# Editing a minibinder against a PTS EIIA domain

The target was a bacterial PTS EIIA type-2 domain-containing protein.

Target sequence: MRVSDVLAAGGFVIRPPWQTFEEAVEGLVDSLVVNGQVPVALRDGAIQAVCDRERMASTEIVEIGVSVPHARLPGIKGVVAAIAGSTTAVYYAAAGVPITVMALVLSPPNLAGDHLNFLSSLSMLLQSESIRRGLGQAADSAAALALLRAHNVA

Starting binder: MSEEEIIELFSEEGKPVLRKLVKKYKEFEKKGDKRNMKIFKKLVEKLFGDDPDLFKAFEEIIK

Predicted structure:
Amino acid sequence: MRVSDVLAAGGFVIRPPWQTFEEAVEGLVDSLVVNGQVPVALRDGAIQAVCDRERMASTEIVEIGVSVPHARLPGIKGVVAAIAGSTTAVYYAAAGVPITVMALVLSPPNLAGDHLNFLSSLSMLLQSESIRRGLGQAADSAAALALLRAHNVA
Amino acid sequence: MSEEEIIELFSEEGKPVLRKLVKKYKEFEKKGDKRNMKIFKKLVEKLFGDDPDLFKAFEEIIK
Repeated sequence: MRVSDVLAAGGFVIRPPWQTFEEAVEGLVDSLVVNGQVPVALRDGAIQAVCDRERMASTEIVEIGVSVPHARLPGIKGVVAAIAGSTTAVYYAAAGVPITVMALVLSPPNLAGDHLNFLSSLSMLLQSESIRRGLGQAADSAAALALLRAHNVA
Repeated sequence: MSEEEIIELFSEEGKPVLRKLVKKYKEFEKKGDKRNMKIFKKLVEKLFGDDPDLFKAFEEIIK
């Protein structure tokens, strides 16, 4: 399972107008719903699951402007993910610190291996400063996808 | 415990993941890239927060 294929299906949100973590979660879950990756009936549960999980232990890495919110969601058939990038901010963390790349991941509770493999691949991608910068600067979804596919050759 | 002994304690799903994470960290270590060692460790910590035994194993291997 390639990170780029999962992210392409979930969509890329380019320079969203969001300000808060909660707005960003809602927006990325809505991208998954619109793209058919999360059933509309599960929308509110998905938003709540991600927000609840973040409250337990933040996924923000403010020194590199990244957050990786993730949760388990019963009722989906596989790991799904969506990403947002911005030149200014996807949203602002505490003290107004911008998050410029946000990757939201939802996994079925019964696919532990797929979940771990996807998160591992995501860590390989997001550790790259050039990838993080490129995702923040992408002009459109096609550019973001091309960037991921150029670096996801394994 | 050796690296292989620590890895062999994991589920079949966890073993290849732990190996990949360790391999990537060691690539930065071989280059002396202390900034990316720190960044990658933080990414592993944040992404695998629901799998604390995996992060603890990763930390043990790389110290």

All structures and binding effects described here were computed, not measured.

## Helix 2 and its neighbours on helix 3

According to the prediction, E13→Q with L21→S made the binder worse at holding the target. Both edits sat on helix 2. Glutamine lay against the target's G113, as glutamate had, but serine gave up leucine's contact with target S120 and only grazed M124. On helix 3, binder L47 also lost its backbone hydrogen bond to target H70. Removing leucine's nonpolar bulk seemed the likelier cause, and the starting binder remained the parent sequence.

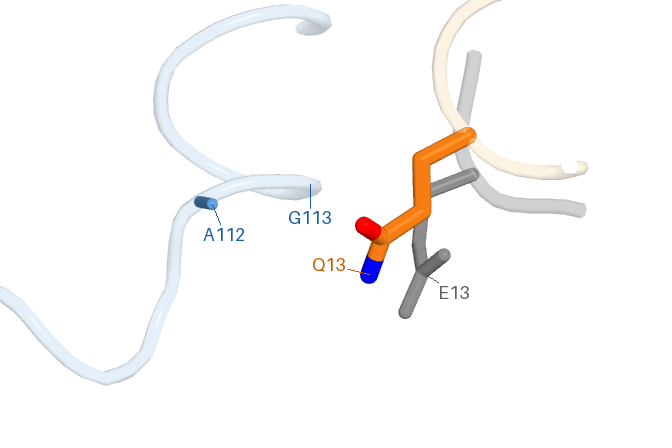
E13→Q beside target A112 and G113, with the old side chain in gray, the new one in orange and target residues in blue. Dashes in these pictures mark polar contacts in a single prediction; the discussion ignores those that don't recur across predictions.

For K20→H with K42→P, the computed result was much weaker binding. Histidine hydrogen-bonded to target S120 and met M124 and A154, where lysine had made only faint contacts. Proline, however, lost most of binder K42's contact with target I61. It also lacks the backbone NH that a helix relies on, so disruption of helix 3 may have outweighed any gain.

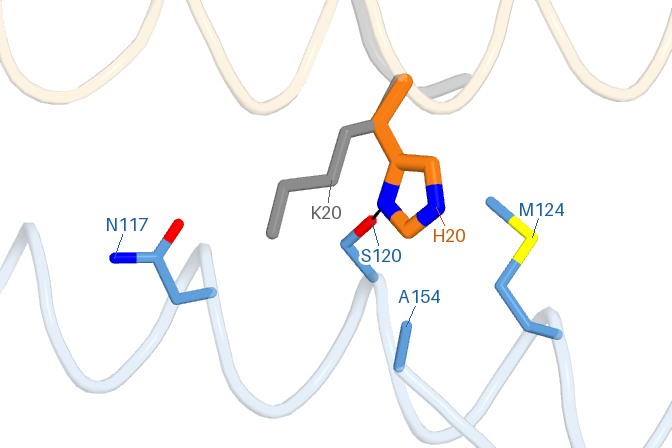
K20→H with target N117, S120, M124 and A154.

Checked in silico, E13→N with F40→Y looked like a wash. Asparagine kept the contact with target G113. On helix 3, tyrosine added a hydrogen bond to target S123 but lost phenylalanine's contact with M124, plausibly an even trade.

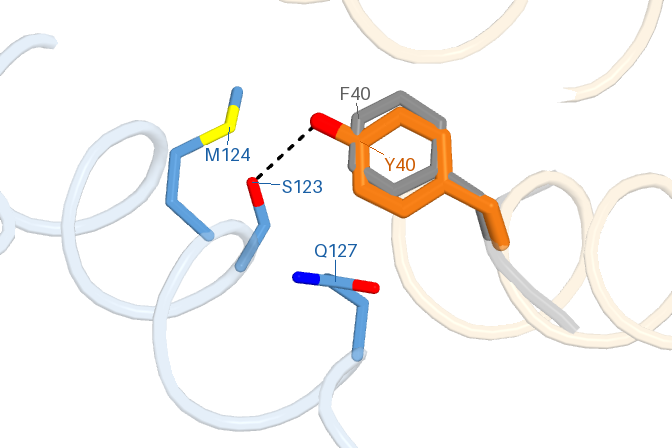
F40→Y with target S123, M124 and Q127.

In the variant carrying E13→M and F28→I, predicted recognition of the target was about equal to that of the parent sequence. Methionine reached target A112 as well as G113. The smaller isoleucine drew away from target Q127, which picked up a hydrogen bond from binder N36. Neither edit was kept.

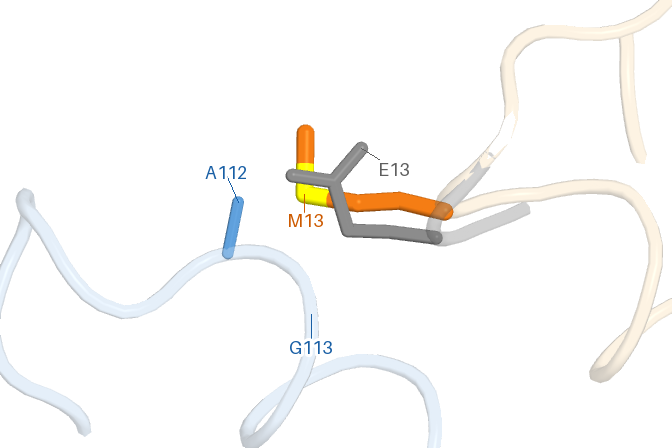
E13→M next to target A112 and G113.

## Helix 3 and the following loop

Together, I39→V and L43→Y were predicted to make the binder far worse at holding the target. Valine preserved the contact with target I64. Binder L43 had nestled among target I61, L126 and Q127, and tyrosine extended that reach to I64, V66 and S123. Yet binder K24 and F40 each lost a contact, and binder K46 lost its hydrogen bond to the backbone of target S58. A bulky ring with a polar tip may have fitted this largely nonpolar site only by shifting its neighbours.

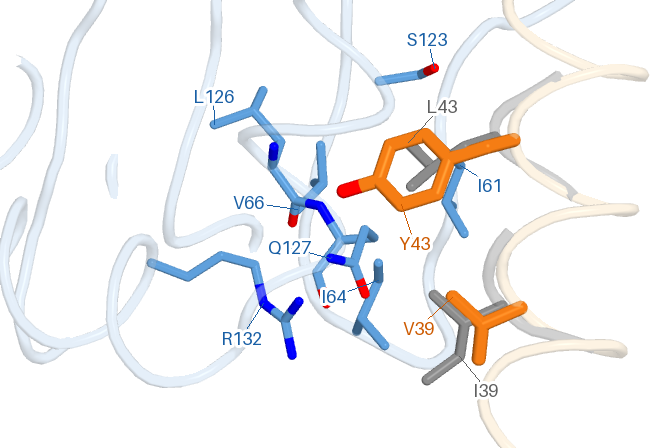
L43→Y and I39→V amid target I61, I64, V66, S123, L126 and Q127.

Pairing I39→V with G49→S left computed binding essentially unaltered. Valine again met target I64, while serine, in the loop after helix 3, turned a faint contact with target R53 into a hydrogen bond. The parent sequence stayed, but the tolerance of valine here pointed to L43→Y as the previous variant's problem.

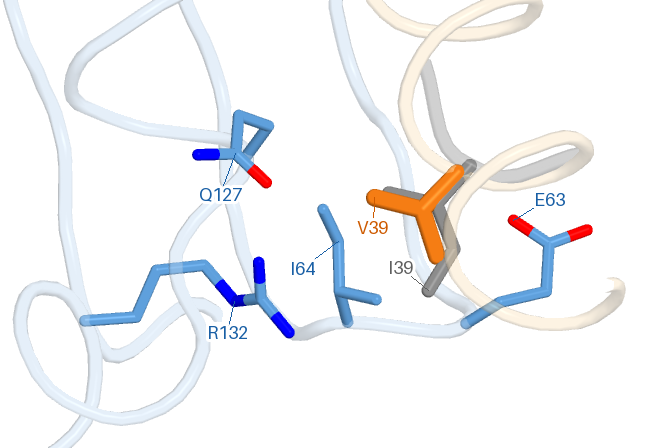
I39→V with target E63, I64, Q127 and R132.

## Helix 2 and the loop region

Tested in silico, V17→A with K20→M looked like an upgrade. Valine had rested against target L116 and N117; alanine kept the L116 contact and formed a backbone hydrogen bond with N117. Methionine settled against target N117, S120 and M124, which lysine had only skimmed. Elsewhere, binder L43 reached target I64 and binder D50 hydrogen-bonded to target H70, although binder K46 lost its bond to target S58.

A smaller side chain at 17 may have let the helices sit closer, with a flexible, uncharged one at 20 covering the adjacent surface. Their contributions could not be separated, and both entered the parent sequence.

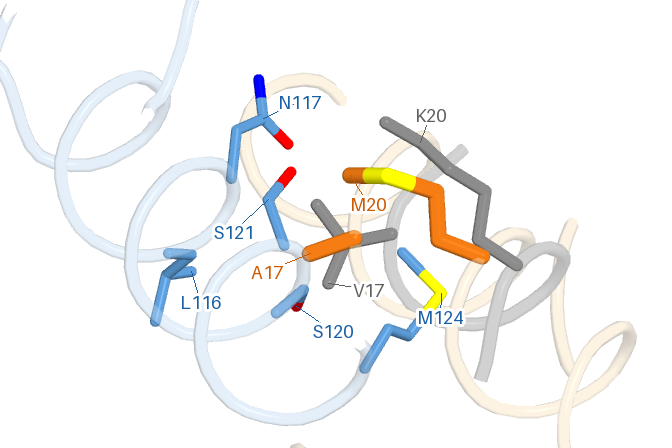
K20→M and V17→A facing target L116, N117, S120, S121 and M124.

With F28→L and G49→A added, modelled recognition of the target improved over the new parent sequence. The contacts did not explain why: leucine touched target Q127 as phenylalanine had, and alanine, like glycine, only brushed target R53 and A57. Alanine might have steadied the loop, or leucine might have suited helix 2 better. Both edits were carried forward, joining A17 and M20 in the binder.

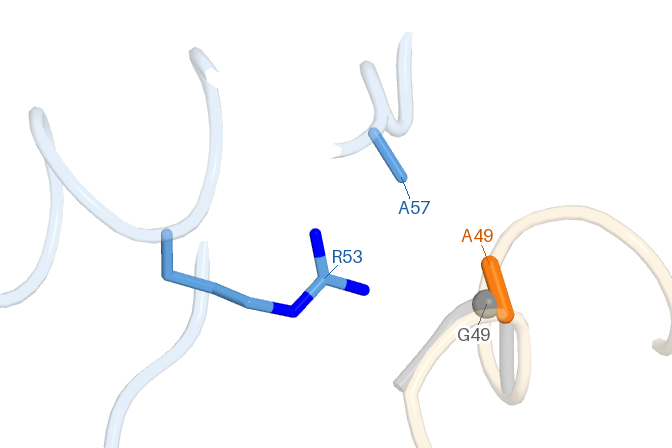
G49→A near target R53 and A57.

The prediction for F40→L with D51→Y was a binder worse at holding the target. In the loop, tyrosine kept aspartate's contact with target L116 and added a hydrogen bond to R72. On helix 3, however, leucine failed to reach target M124 as phenylalanine had, and binder L47 came away from target S123. The new bond apparently did not make up for the thinner packing.

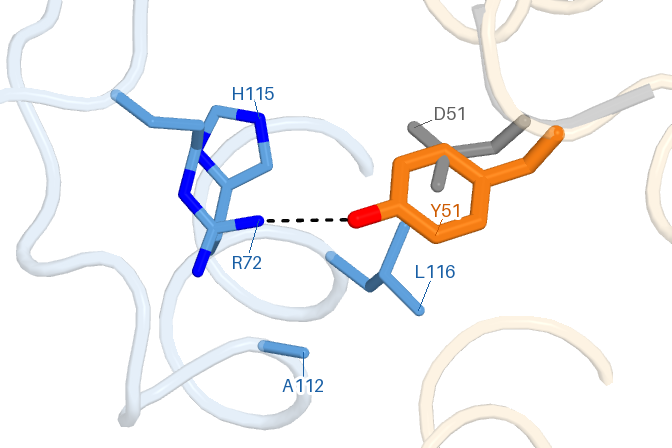
D51→Y with target R72, A112, H115 and L116.

## Across the face of helices 2 and 3

Computed binding for E13→V with L47→V was about the same as for the parent sequence. Valine at 13 firmed up a marginal contact with target A112. Valine at 47 exchanged target S123 for L119 while retaining the V68 contact and the backbone hydrogen bond to H70. A smaller aliphatic side chain seemed acceptable there, but the pair was not adopted.

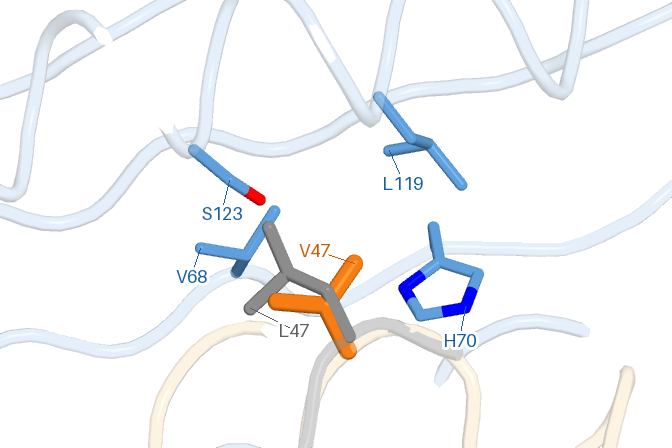
L47→V among target V68, H70, L119 and S123.

In silico, A17→M with K46→F looked like a large downgrade. Methionine spread over target L116, N117 and S120, but without alanine's backbone hydrogen bond. Phenylalanine added target T59 and E60 to lysine's contact with I61, while binder D51 lost target L116. Crowding at 17 could have been responsible, as could replacing a positive charge with a ring beside the target's acidic E60.

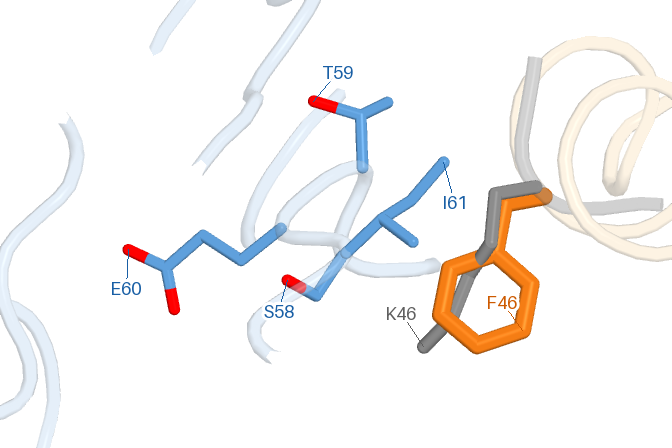
K46→F alongside target S58, T59, E60 and I61.

In the variant with P16→K and A17→V, predicted recognition was poorer than in the parent sequence. Lysine, like proline, hardly reached target N117. Restoring valine removed the backbone hydrogen bond to that residue, and binder M20 lost touch with it too. Binder K46 regained its bond to target S58, but binder L47 lost its bond to target H70. This fitted the idea that a small residue at 17 helps seat the methionine, though the proline edit could also have mattered.

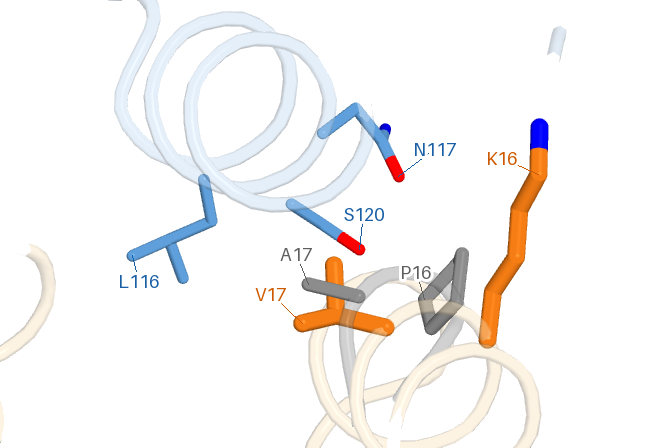
A17→V and P16→K opposite target L116, N117 and S120.

According to the prediction, L43→I with F48→L loosened the binder's hold on the target. Isoleucine kept all of leucine's partners at 43, although binder K42 lost target I61. The clearer change was at 48, where phenylalanine had spanned target L116, L119 and S120 and leucine reached only L119. That stretch of target helix probably suited the broader aromatic ring.

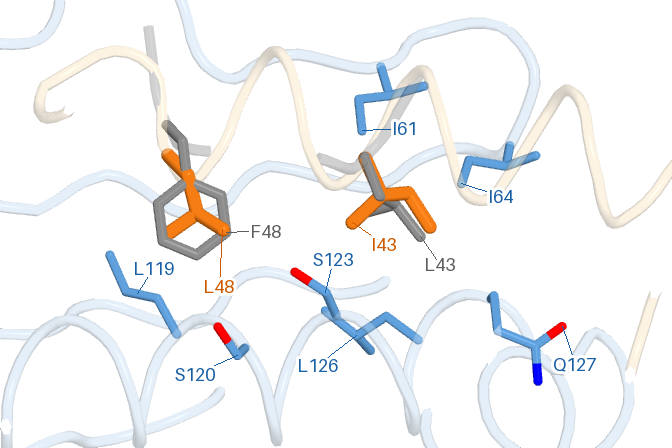
L43→I and F48→L with target I61, I64, L119, S120, S123, L126 and Q127.

For E13→Y with L47→Y, the calculation gave much weaker binding. Tyrosine at 13 lay across target A112, G113 and L116, where glutamate had made little contact. Tyrosine at 47 added target L119 and L122 to leucine's partners, but binder L43 lost target L126. The ring at 47 may have been too large for a site that accepted leucine and valine, though a cost at 13 could not be excluded.

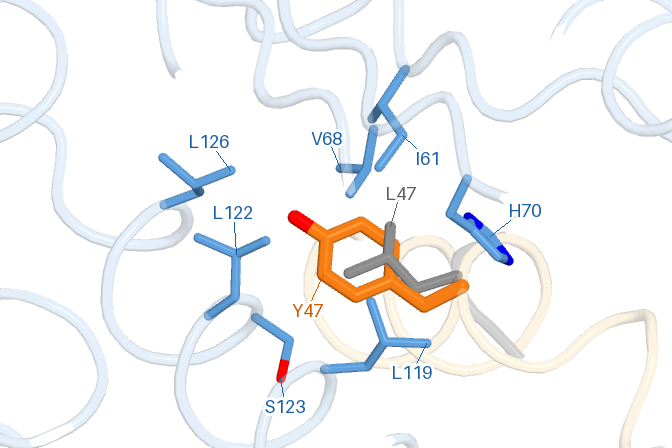
L47→Y surrounded by target V68, H70, L119, L122, S123 and L126.

## The helices, the loop and helix 4

Modelled together, A17→L and A49→V looked like a steep downgrade. Valine made fuller contact with target A57 than alanine had, and leucine lay against target L116 and N117. But the backbone hydrogen bonds to target N117 and H70 disappeared, along with binder M20's contact with target N117. The same losses had accompanied valine at 17, again suggesting too little room there.

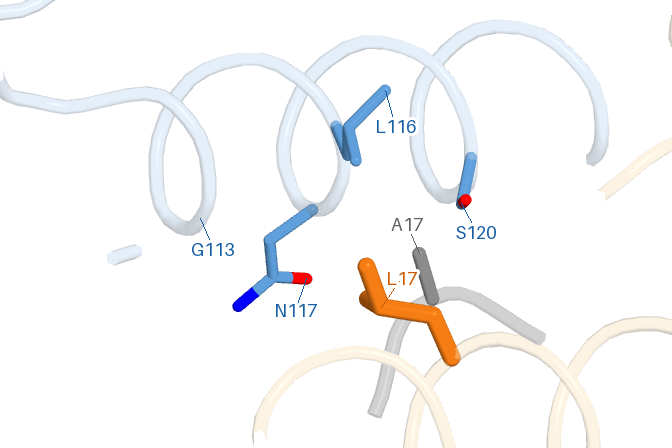
A17→L with target G113, L116, N117 and S120.

In the variant combining L43→K and A49→P, predicted recognition was far poorer than in the parent sequence. The binder could not be placed reliably on the target, so there were no new contacts to interpret. Lysine would have brought a charge to leucine's place among target I61, I64 and L126, while proline could have distorted the loop near target R53 and A57.

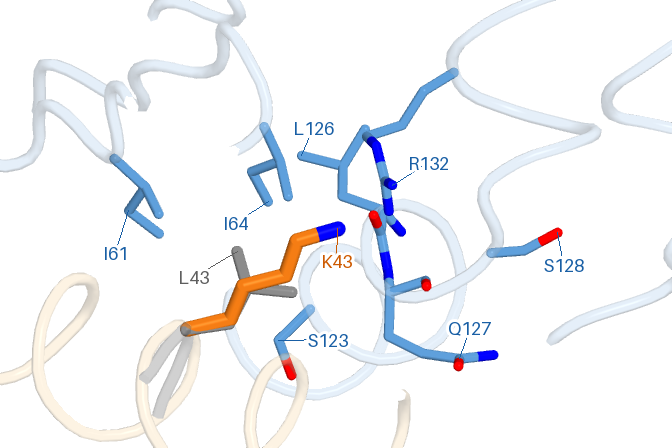
L43→K, with the variant laid onto the parent sequence's pose, near target I61, I64, S123, L126 and Q127.

L21→M with L54→Y was predicted to leave the binder far worse at holding the target. Methionine kept leucine's contact with target S120, and tyrosine on helix 4 leaned on target L116, which leucine had only grazed. Binder K24 gained a hydrogen bond to target Q127, while binder M20 lost target N117. These modest shifts did not explain so large a drop.

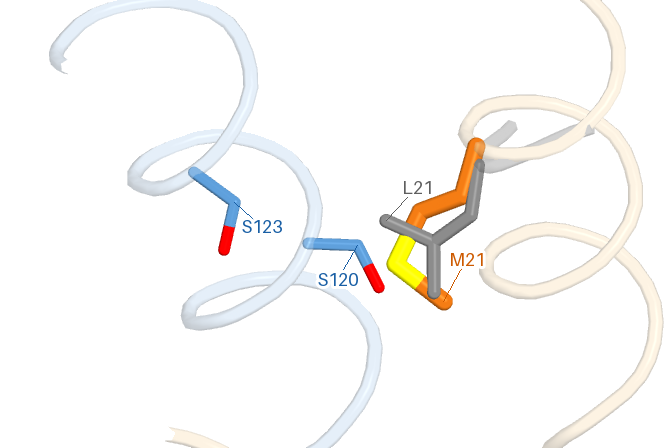
L21→M beside target S120 and S123.

## The interface as a whole

The best design carried V17→A, K20→M, F28→L and G49→A. It was predicted to bind better than the starting binder, and its interface was modelled with confidence.

Final binder: MSEEEIIELFSEEGKPALRMLVKKYKELEKKGDKRNMKIFKKLVEKLFADDPDLFKAFEEIIK

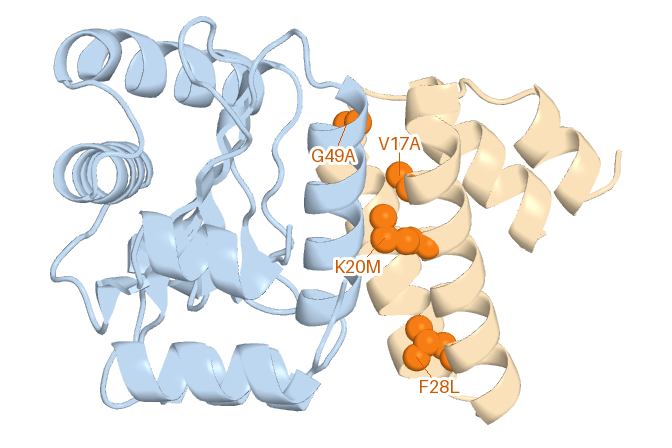
The final complex, with the target in pale blue, the binder in pale orange and the side chains that differ from the start as orange spheres.

The predictions favored a nonpolar face on binder helix 3: leucine at 43 against target I61, I64 and L126, leucine or valine at 47 against target V68, and aromatic rings at 40 and 48 along the target helix spanning L116 to Q127. On helix 2, they favored alanine at 17 together with methionine at 20, and leucines at 21 and 28. In the loop, the preferred design had a small residue at 49 and kept binder D50, which formed a salt bridge with target R53 and a hydrogen bond with target H70. Binder position 13 accepted several side chains without evident benefit.

Because the edits came in pairs, the warnings are inferences. The predictions argued against enlarging binder position 17, shrinking 21 or 48, putting tyrosine at 43 or 47, placing a charge at 43, or introducing proline at 42 or 49. Bigger side chains often touched more of the target in variants predicted to bind worse, so an added contact was worth weighing against what its neighbours lost.